A binder for this site on a GIY-YIG domain-containing protein had to satisfy two kinds of chemistry at once. An acidic strand and loop offered carboxylates that need water or polar partners, while beside them lay a nonpolar patch of aromatic and aliphatic side chains. The binder was an antibody Fv. All structures and outcomes described here were predicted by a model, and none was tested experimentally.

Target sequence: MTAAVYMLRCADGSYYVGSTSAEDRERRLLEHQSGAYRGYTYSRRPVELVWSEEFDRLTDAYAAEHQIKGWSRAKKEALIRGDWAAIRELAKRR

Starting Fv: VH: QVQLQQSGPRLVRPSQTLSLTCAISGDSISNTNAKWSWIRQSPSRGLEWLGRTTFRLKWYNYYAVSVKSRITVNPDTSRNQFTLQLNSVTPEDTALYYCARAIKYSYDKYMFDYWGQGTLVTVSS VL: QSALTQPASVSGSPGQSITISCTGTSSDDVDIDSVSWYQQHPDKAPKVLLYDVSKRASGVSSRFSGSKSGNTASLTISGLQAEDQADYHCSSRTSDGLDVFGGGTKLTVL

Backbone model:
């Protein structure tokens, strides 16, 4: 089953990382925007989708979500621009 | 233009490991819109998808159930190539082996748009 | 065997239309909506003809068309020509994220 991991930029400039089934990604974004989701993004609306990737298995998506959530702001921003060299260099400094 | 160039031995003895290499030009192996696959062909089984490697945040591998216990597909980003290793081969592994790129044309949909030239591997004593 | 079933062979005369079927088995969740078709001449690698059931790859003649009905995708070749003599393979994916090919169809132009 295919899943997506996504990153939202919140109104305060912070980042939110979530995962969902591939078919539900658009609905999940609407839930964040509308306030149906009472978590991190609720008080930080509006939100903008800034990165997303599909995964062939739910378990791979969950692992990727967990990994990205723990990344620094600099690594998350490098991910948004596709800069893998920067991501690797930033990982060494931790 | 994307090209896939295969290399590797044509004769492998039973119980040994079959190893093939697919070198990529005109694209990066780290292209997240691509999946890098091995497919084989024999008269009795036709085309048989064996497995793939795909880069997302790291390398993810998927393998056909029939070979899952014996197969490894390894990316090599420094040489822009990927390899097939199939362990413990028998004469039933004799086939024409292809590498292929599966390219994304729509959300979660792919097609095999470029194929290597094929390598006929014979497993025999 | 394969999660996709094709007839082993099909034949036709120049100028005729022929159709090759590709049917998903009930035991596998094959996504017939993402079927692709490949043409393979002797001693050559397969070449993509159609994708997404009915879309033609770049440079493919409009004589090749695709359709689906129920759990069967179909490749139709109209105005059959000698150069169409080849093997034809369908492919799609399973719900487990694996790729599968049909058994292949040998087209003979009489």
């Amino acid at each position: 089953m295919t899943a997506a991991v996504y990153m939202l930029r919140c109104a305060d400039g912070s980042y939110y990382v979530g995962s969902t089934s591939a078919e539900d990604r658009e609905r999940r974004l609407l839930e964040h925007q509308s306030g149906a989701y009472r978590g991190y993004t609720y008080s930080r609306r509006p939100v903008e989708l800034v990165w997303s990737e599909e995964f062939d298995r739910l378990t791979d998506a969950y692992a990727a979500e967990h990994q990205i959530k723990g990344w620094s702001r600099a690594k998350k921003e490098a991910l948004i621009r596709g800069d893998w060299a920067a991501i690797r260099e930033l990982a060494k400094r931790r | 233009q994307v090209q896939l160039q295969q290399s590797g031995p044509r004769l492998v003895r039973p119980s040994q490991t079959l190893s093939l290499t697919c070198a990529i030009s005109g694209d990066s192996i780290s292209n997240t819109n691509a999946k890098w696959s091995w497919i084989r062909q024999s008269p009795s089984r036709g085309l048989e998808w064996l497995g793939r490697t795909t880069f997302r945040l790291k390398w993810y591998n998927y393998y056909a159930v029939s070979v899952k216990s014996r197969i490894t597909v390894n990316p090599d980003t420094s040489r822009n190539q990927f390899t097939l290793q199939l362990n413990s081969v028998t004469p039933e592994d004799t086939a024409l082996y292809y590498c292929a790129r599966a390219i994304k044309y729509s959300y979660d949909k792919y097609m095999f748009d470029y194929w290597g030239q094929g390598t006929l591997v014979t497993v025999s004593s | 065997q394969s999660a996709l079933t094709q007839p082993a062979s099909v034949s036709g005369s120049p100028g005729q239309s022929i159709t090759i079927s590709c049917t998903g088995t009930s035991s596998d969740d094959v996504d017939i909506d993402s079927v692709s078709w490949y043409q393979q001449h002797p001693d050559k690698a397969p070449k993509v003809l159609l994708y997404d059931v009915s879309k033609r790859a770049s440079g493919v003649s409009s004589r090749f068309s695709g359709s689906k009905s129920g759990n069967t995708a179909s490749l139709t070749i109209s105005g059959l020509q000698a150069e169409d003599q080849a093997d034809y393979h369908c492919s799609s994916r399973t719900s487990d994220g694996l790729d599968v090919f049909g058994g292949g169809t040998k087209l003979t132009v009489l």

Numbering is sequential along each chain. Antibody residues carry the prefix VH or VL, and unprefixed residues belong to the target. Each mutant was compared with the parent, meaning the best design up to that point.

The first mutant, VH R56->K with VH L57->I, was far more likely to bind, by the model, and became the parent. Lysine kept arginine's salt bridge to E53 and hydrogen bond to the E54 backbone. Isoleucine lost leucine's contact with target F55 but stayed against W51, A64, I68 and W84. Its branching may have suited this patch better, although the contacts did not explain so large a gain.

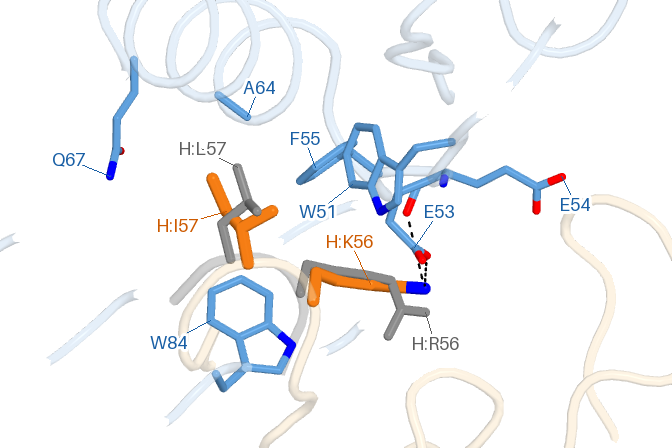
VH L57->I and VH R56->K near W51, E53, E54 and W84, with old side chains gray, new ones orange and target residues blue. These views use one predicted model apiece and draw its polar contacts as dashes; the discussion ignores those that don't recur across predictions.

Combining VH Y60->K with VH Y107->R was predicted to destabilize the complex. The new side chains formed salt bridges to D60 and E26, respectively. However, lysine gave up tyrosine's packing against target F55, and arginine brought positive charge near R25. These costs may have outweighed the ion pairs.

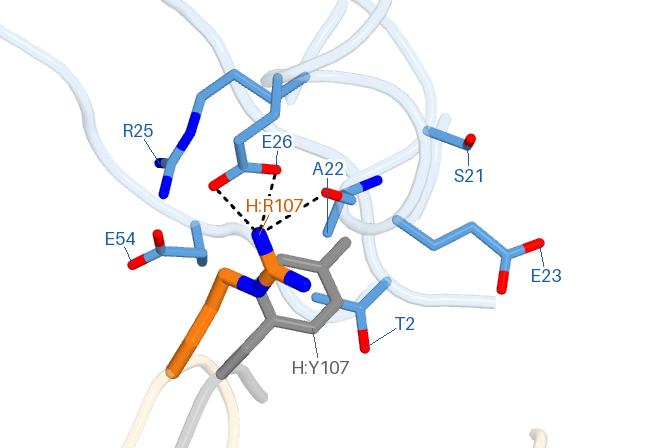
VH Y107->R near A22, R25, E26 and E54.

VH F55->R with VH K56->R made binding less likely, by the model. Both positions kept their partners, but W84 now met a charged side chain in place of a phenyl ring, possibly a poorer cover for its indole.

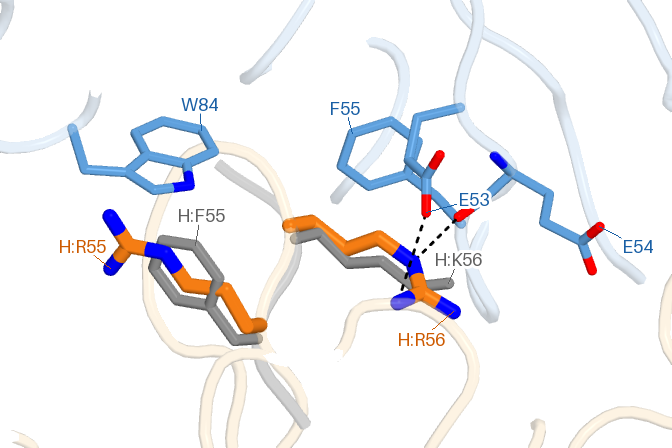
VH K56->R and VH F55->R with target E53, E54, F55 and W84.

Destabilization was predicted for VH Y60->N with VL R93->K. Asparagine touched D60 but no longer reached target F55, and lysine lost arginine's glancing contact with T2. Backbone hydrogen bonds to E54 and R57 also disappeared, and a new salt bridge from VH K58 to D60 apparently did not compensate.

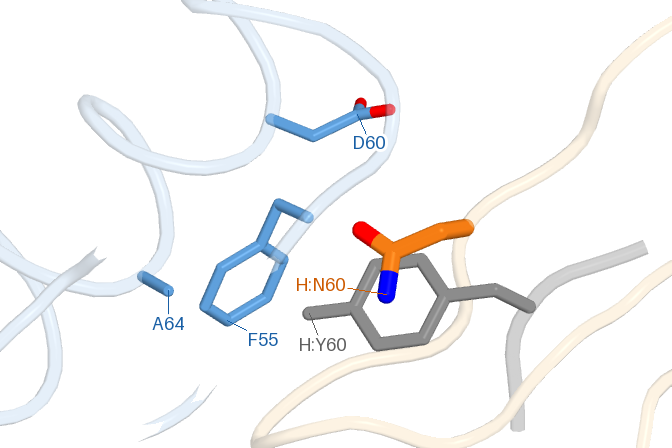
VH Y60->N beside target F55, D60 and A64.

The mutant carrying VH F55->W and VL L98->D was about as likely to bind as the parent, by the model, and was not kept. Tryptophan preserved aromatic packing against W84. Aspartate turned a faint contact with R57 into a salt bridge, whose benefit may have been offset by the cost of shedding water.

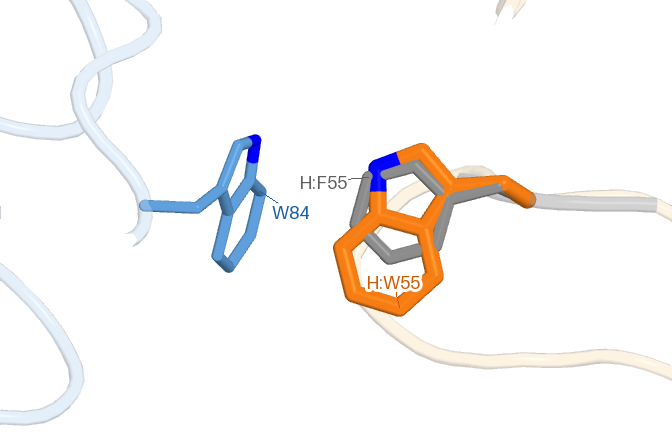
VH F55->W beside W84.

VH K56->R with VH Y107->R left predicted stability about unchanged, and the parent stayed. VH R56 reproduced lysine's contacts, suggesting that either cation could serve there. VH R107 lay against A22 and E23, giving up tyrosine's hydrogen bond to the A22 backbone and its packing against R25 and E54.

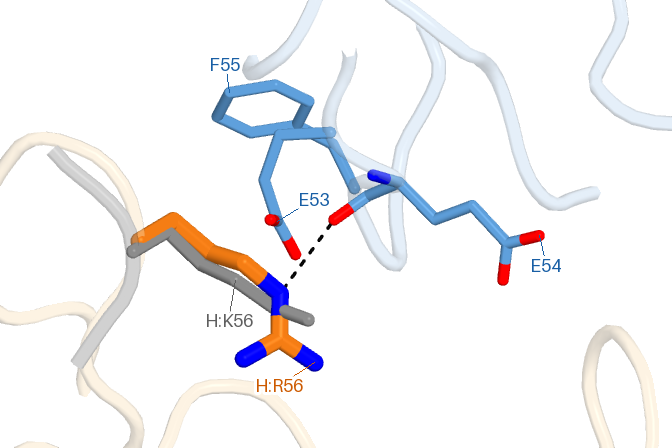
VH K56->R with target E53, E54 and F55.

With VH F55->I and VH Y60->H, the Fv was far less likely to bind, by the model. The parent's rings had rested on target W84, F55 and D60. The mutant could not be placed reliably, so lost aromatic packing was only a plausible explanation.

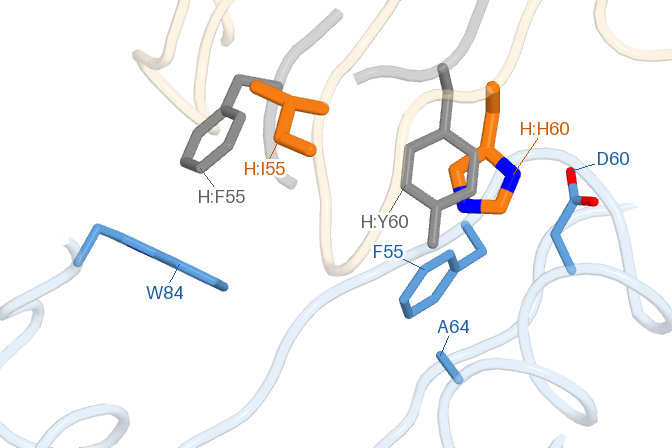
VH Y60->H and VH F55->I with target F55, D60 and W84.

Pairing VH R52->G with VH Y107->Q was predicted to destabilize the complex. Glycine removed the salt bridge to D56, while glutamine still touched A22 and E54 but lost R25 and the hydrogen bond to the A22 backbone. Hydrogen bonds around R57 and D60 changed too, leaving several possible causes.

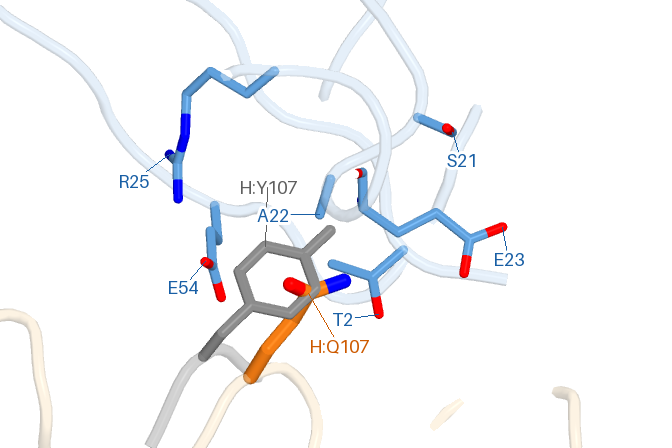
VH Y107->Q near A22, R25 and E54.

The replacements VL R93->D and VL D96->E lowered the modelled likelihood of binding. The first lost a marginal contact with T2. The second kept its charge yet lost both a salt bridge and a backbone hydrogen bond to R57, suggesting that side-chain length mattered there.

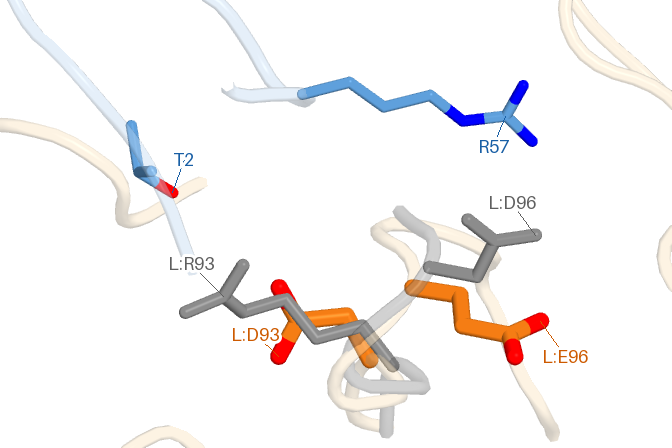
VL D96->E and VL R93->D with T2 and R57.

VH Y60->W together with VL R93->Y was predicted to be destabilizing. Tryptophan retained tyrosine's partners, target F55 and D60, while VL Y93 lost the light touch on T2. VH I57 exchanged A64 for target F55 and W71, perhaps because the larger ring disturbed nearby packing.

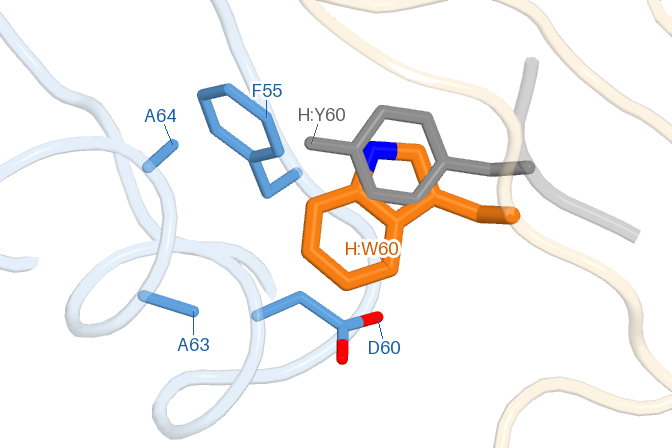
VH Y60->W beside target F55, D60, A63 and A64.

VH K104->R together with VH D108->G was predicted to stabilize the complex, and both were carried forward. Arginine kept the salt bridge to E54 and added packing against it. Glycine retained the backbone hydrogen bond to E54 while removing a carboxylate close to E54 and D56, which may have eased repulsion. T2 lost its aspartate partner but gained a hydrogen bond from VL R93.

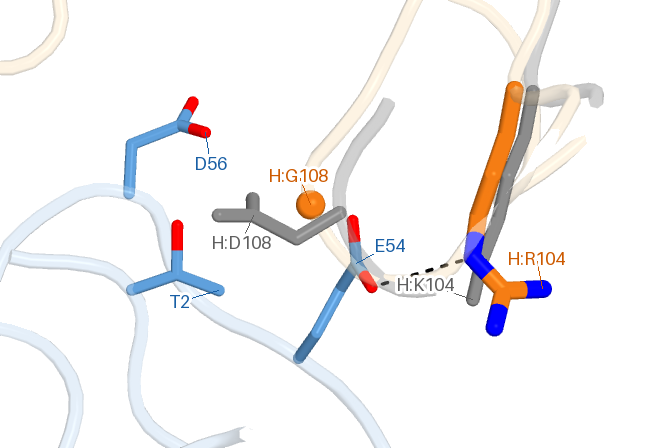
VH D108->G and VH K104->R with T2, E54 and D56.

A mutant with VH Y107->F and VH G108->D was more likely to bind, by the model, and became the parent in turn. Phenylalanine left T2, kept A22, R25 and E54, and added A4, S52 and E53, as though losing the hydroxyl let the ring settle against the strands. The restored aspartate hydrogen-bonded to T2 without its earlier like-charge contacts. E54 lost its salt bridge to VH R104 but gained others to VH K35 and VH K56.

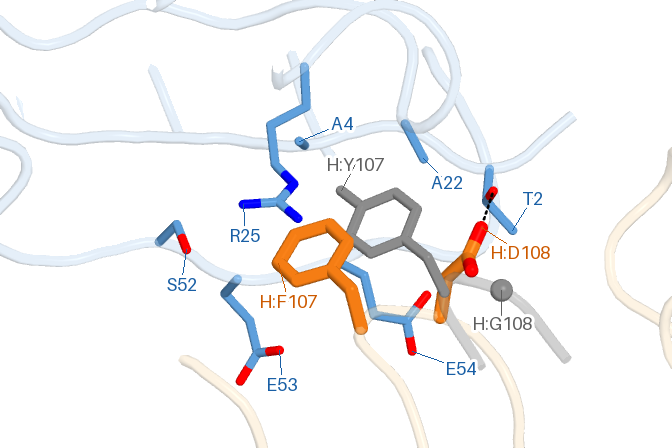
VH Y107->F and VH G108->D with T2, A4, A22, R25, S52, E53 and E54.

Strong destabilization was predicted for VH R52->A with VH I57->V. No reliable binding geometry emerged. Alanine could not supply arginine's salt bridge to D56, and valine offered the nonpolar patch one carbon fewer, so either truncation could have contributed.

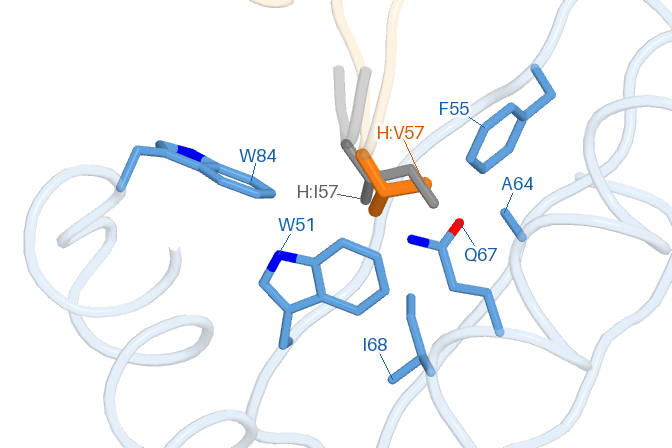
VH I57->V with W51, A64, I68 and W84.

VH Y60->F with VH F107->R left the Fv less likely to bind, by the model. VH F60 kept tyrosine's partners. Arginine traded the ring's broad packing for contact and a salt bridge with E54, and it approached the like-charged R25. That trade seemed the likelier cause, though it was not isolated.

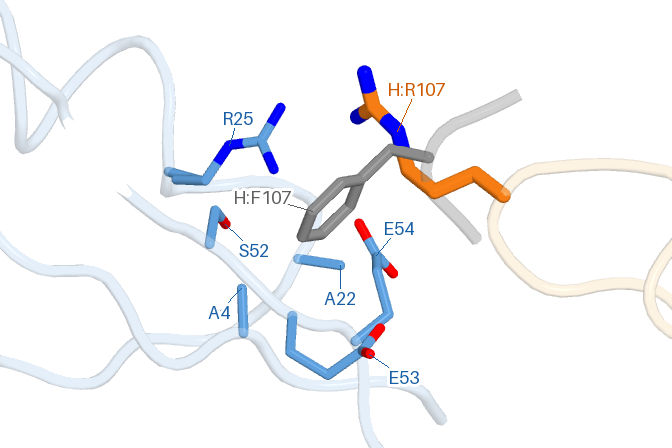
VH F107->R with A4, A22, R25 and E54.

Predicted stability hardly moved with VH D108->G and VL S34->Y, so the parent was retained. Neither residue at VL position 34 engaged the target steadily. Glycine exchanged the hydrogen bond to T2 for a backbone one to E54, which switched a salt bridge from VH K35 to VH R104. This tolerance hinted that the earlier gains owed more to VH R104 and VH F107 than to VH position 108.

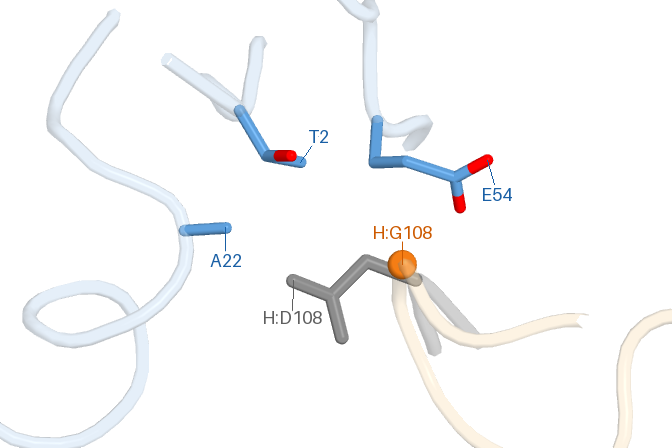
VH D108->G near T2, A22 and E54.

The combination of VH F55->A and VL G97->R was predicted to destabilize the complex greatly. Alanine lost the packing against W84, and arginine found no steady partner where glycine had grazed D56. The Fv shifted, and VH Y62 lost contacts with R57 and D60. Either the missing ring or the added bulk could have displaced it.

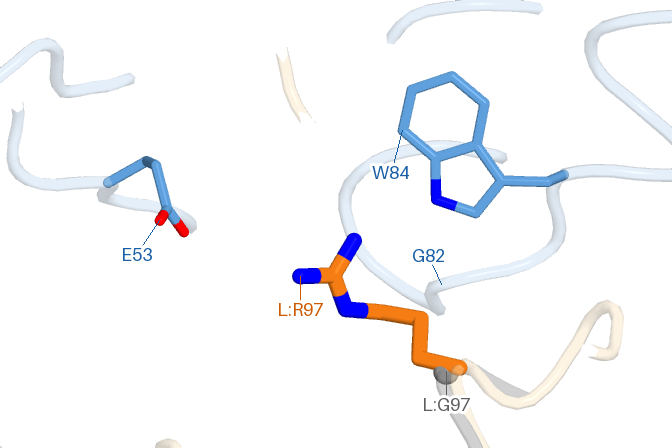
VL G97->R with E53, G82 and W84, the parent being overlaid on the new pose.

VH R104->K with VL G97->D made binding far less likely, by the model. Lysine paired with E54 where arginine had paired with E53, and E54 lost its salt bridges to VH K35 and VH K56. Aspartate pressed against D56, which glycine had only brushed, plausibly an unfavorable meeting of two acids.

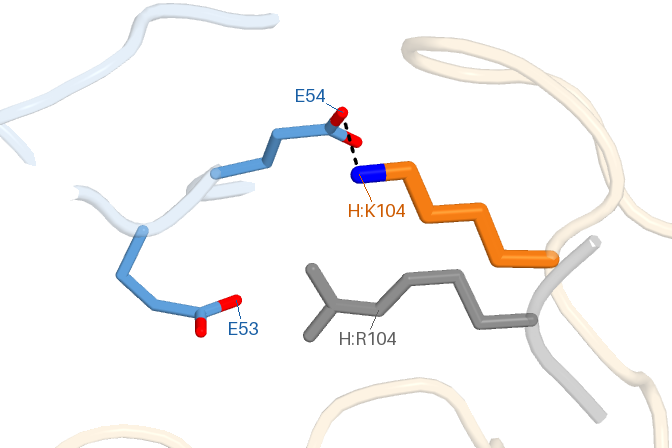
VH R104->K with E53 and E54.

The best design overall carried VH R56->K, VH L57->I, VH K104->R and VH Y107->F. By the model it was far more likely to bind than the starting Fv, and its interface was predicted with confidence.

Final Fv: VH: QVQLQQSGPRLVRPSQTLSLTCAISGDSISNTNAKWSWIRQSPSRGLEWLGRTTFKIKWYNYYAVSVKSRITVNPDTSRNQFTLQLNSVTPEDTALYYCARAIRYSFDKYMFDYWGQGTLVTVSS VL: QSALTQPASVSGSPGQSITISCTGTSSDDVDIDSVSWYQQHPDKAPKVLLYDVSKRASGVSSRFSGSKSGNTASLTISGLQAEDQADYHCSSRTSDGLDVFGGGTKLTVL

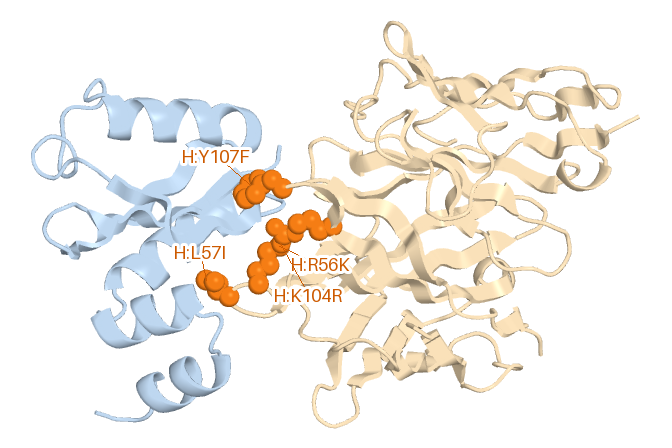
The final complex, with the target pale blue, the Fv pale orange and side chains that differ from the start as orange spheres.

The predictions favored a binder that lined the acidic stretch with cations: VH K35, VH R52, VH K56 and VH R104 facing E53, E54 and D56. Around these they favored fitted nonpolar groups, with VH I57 against W51, A64, I68 and W84, phenylalanine or tryptophan at VH position 55 on W84, VH Y60 over target F55 and D60, and VH F107 between the strands and the helix bearing A22 and R25. Hydrogen bonds from VH Y62, VH Y110, VL S95 and VL D96 completed the interface, while VH position 108 accepted aspartate or glycine.

The predictions disfavored mutants that truncated VH R52, removed the ring of VH F55, replaced VH Y60 or put a charged side chain at VL G97, and extra salt bridges did not generally make up for lost aromatic packing. Because the replacements came in pairs, each preference at a single position remained an inference.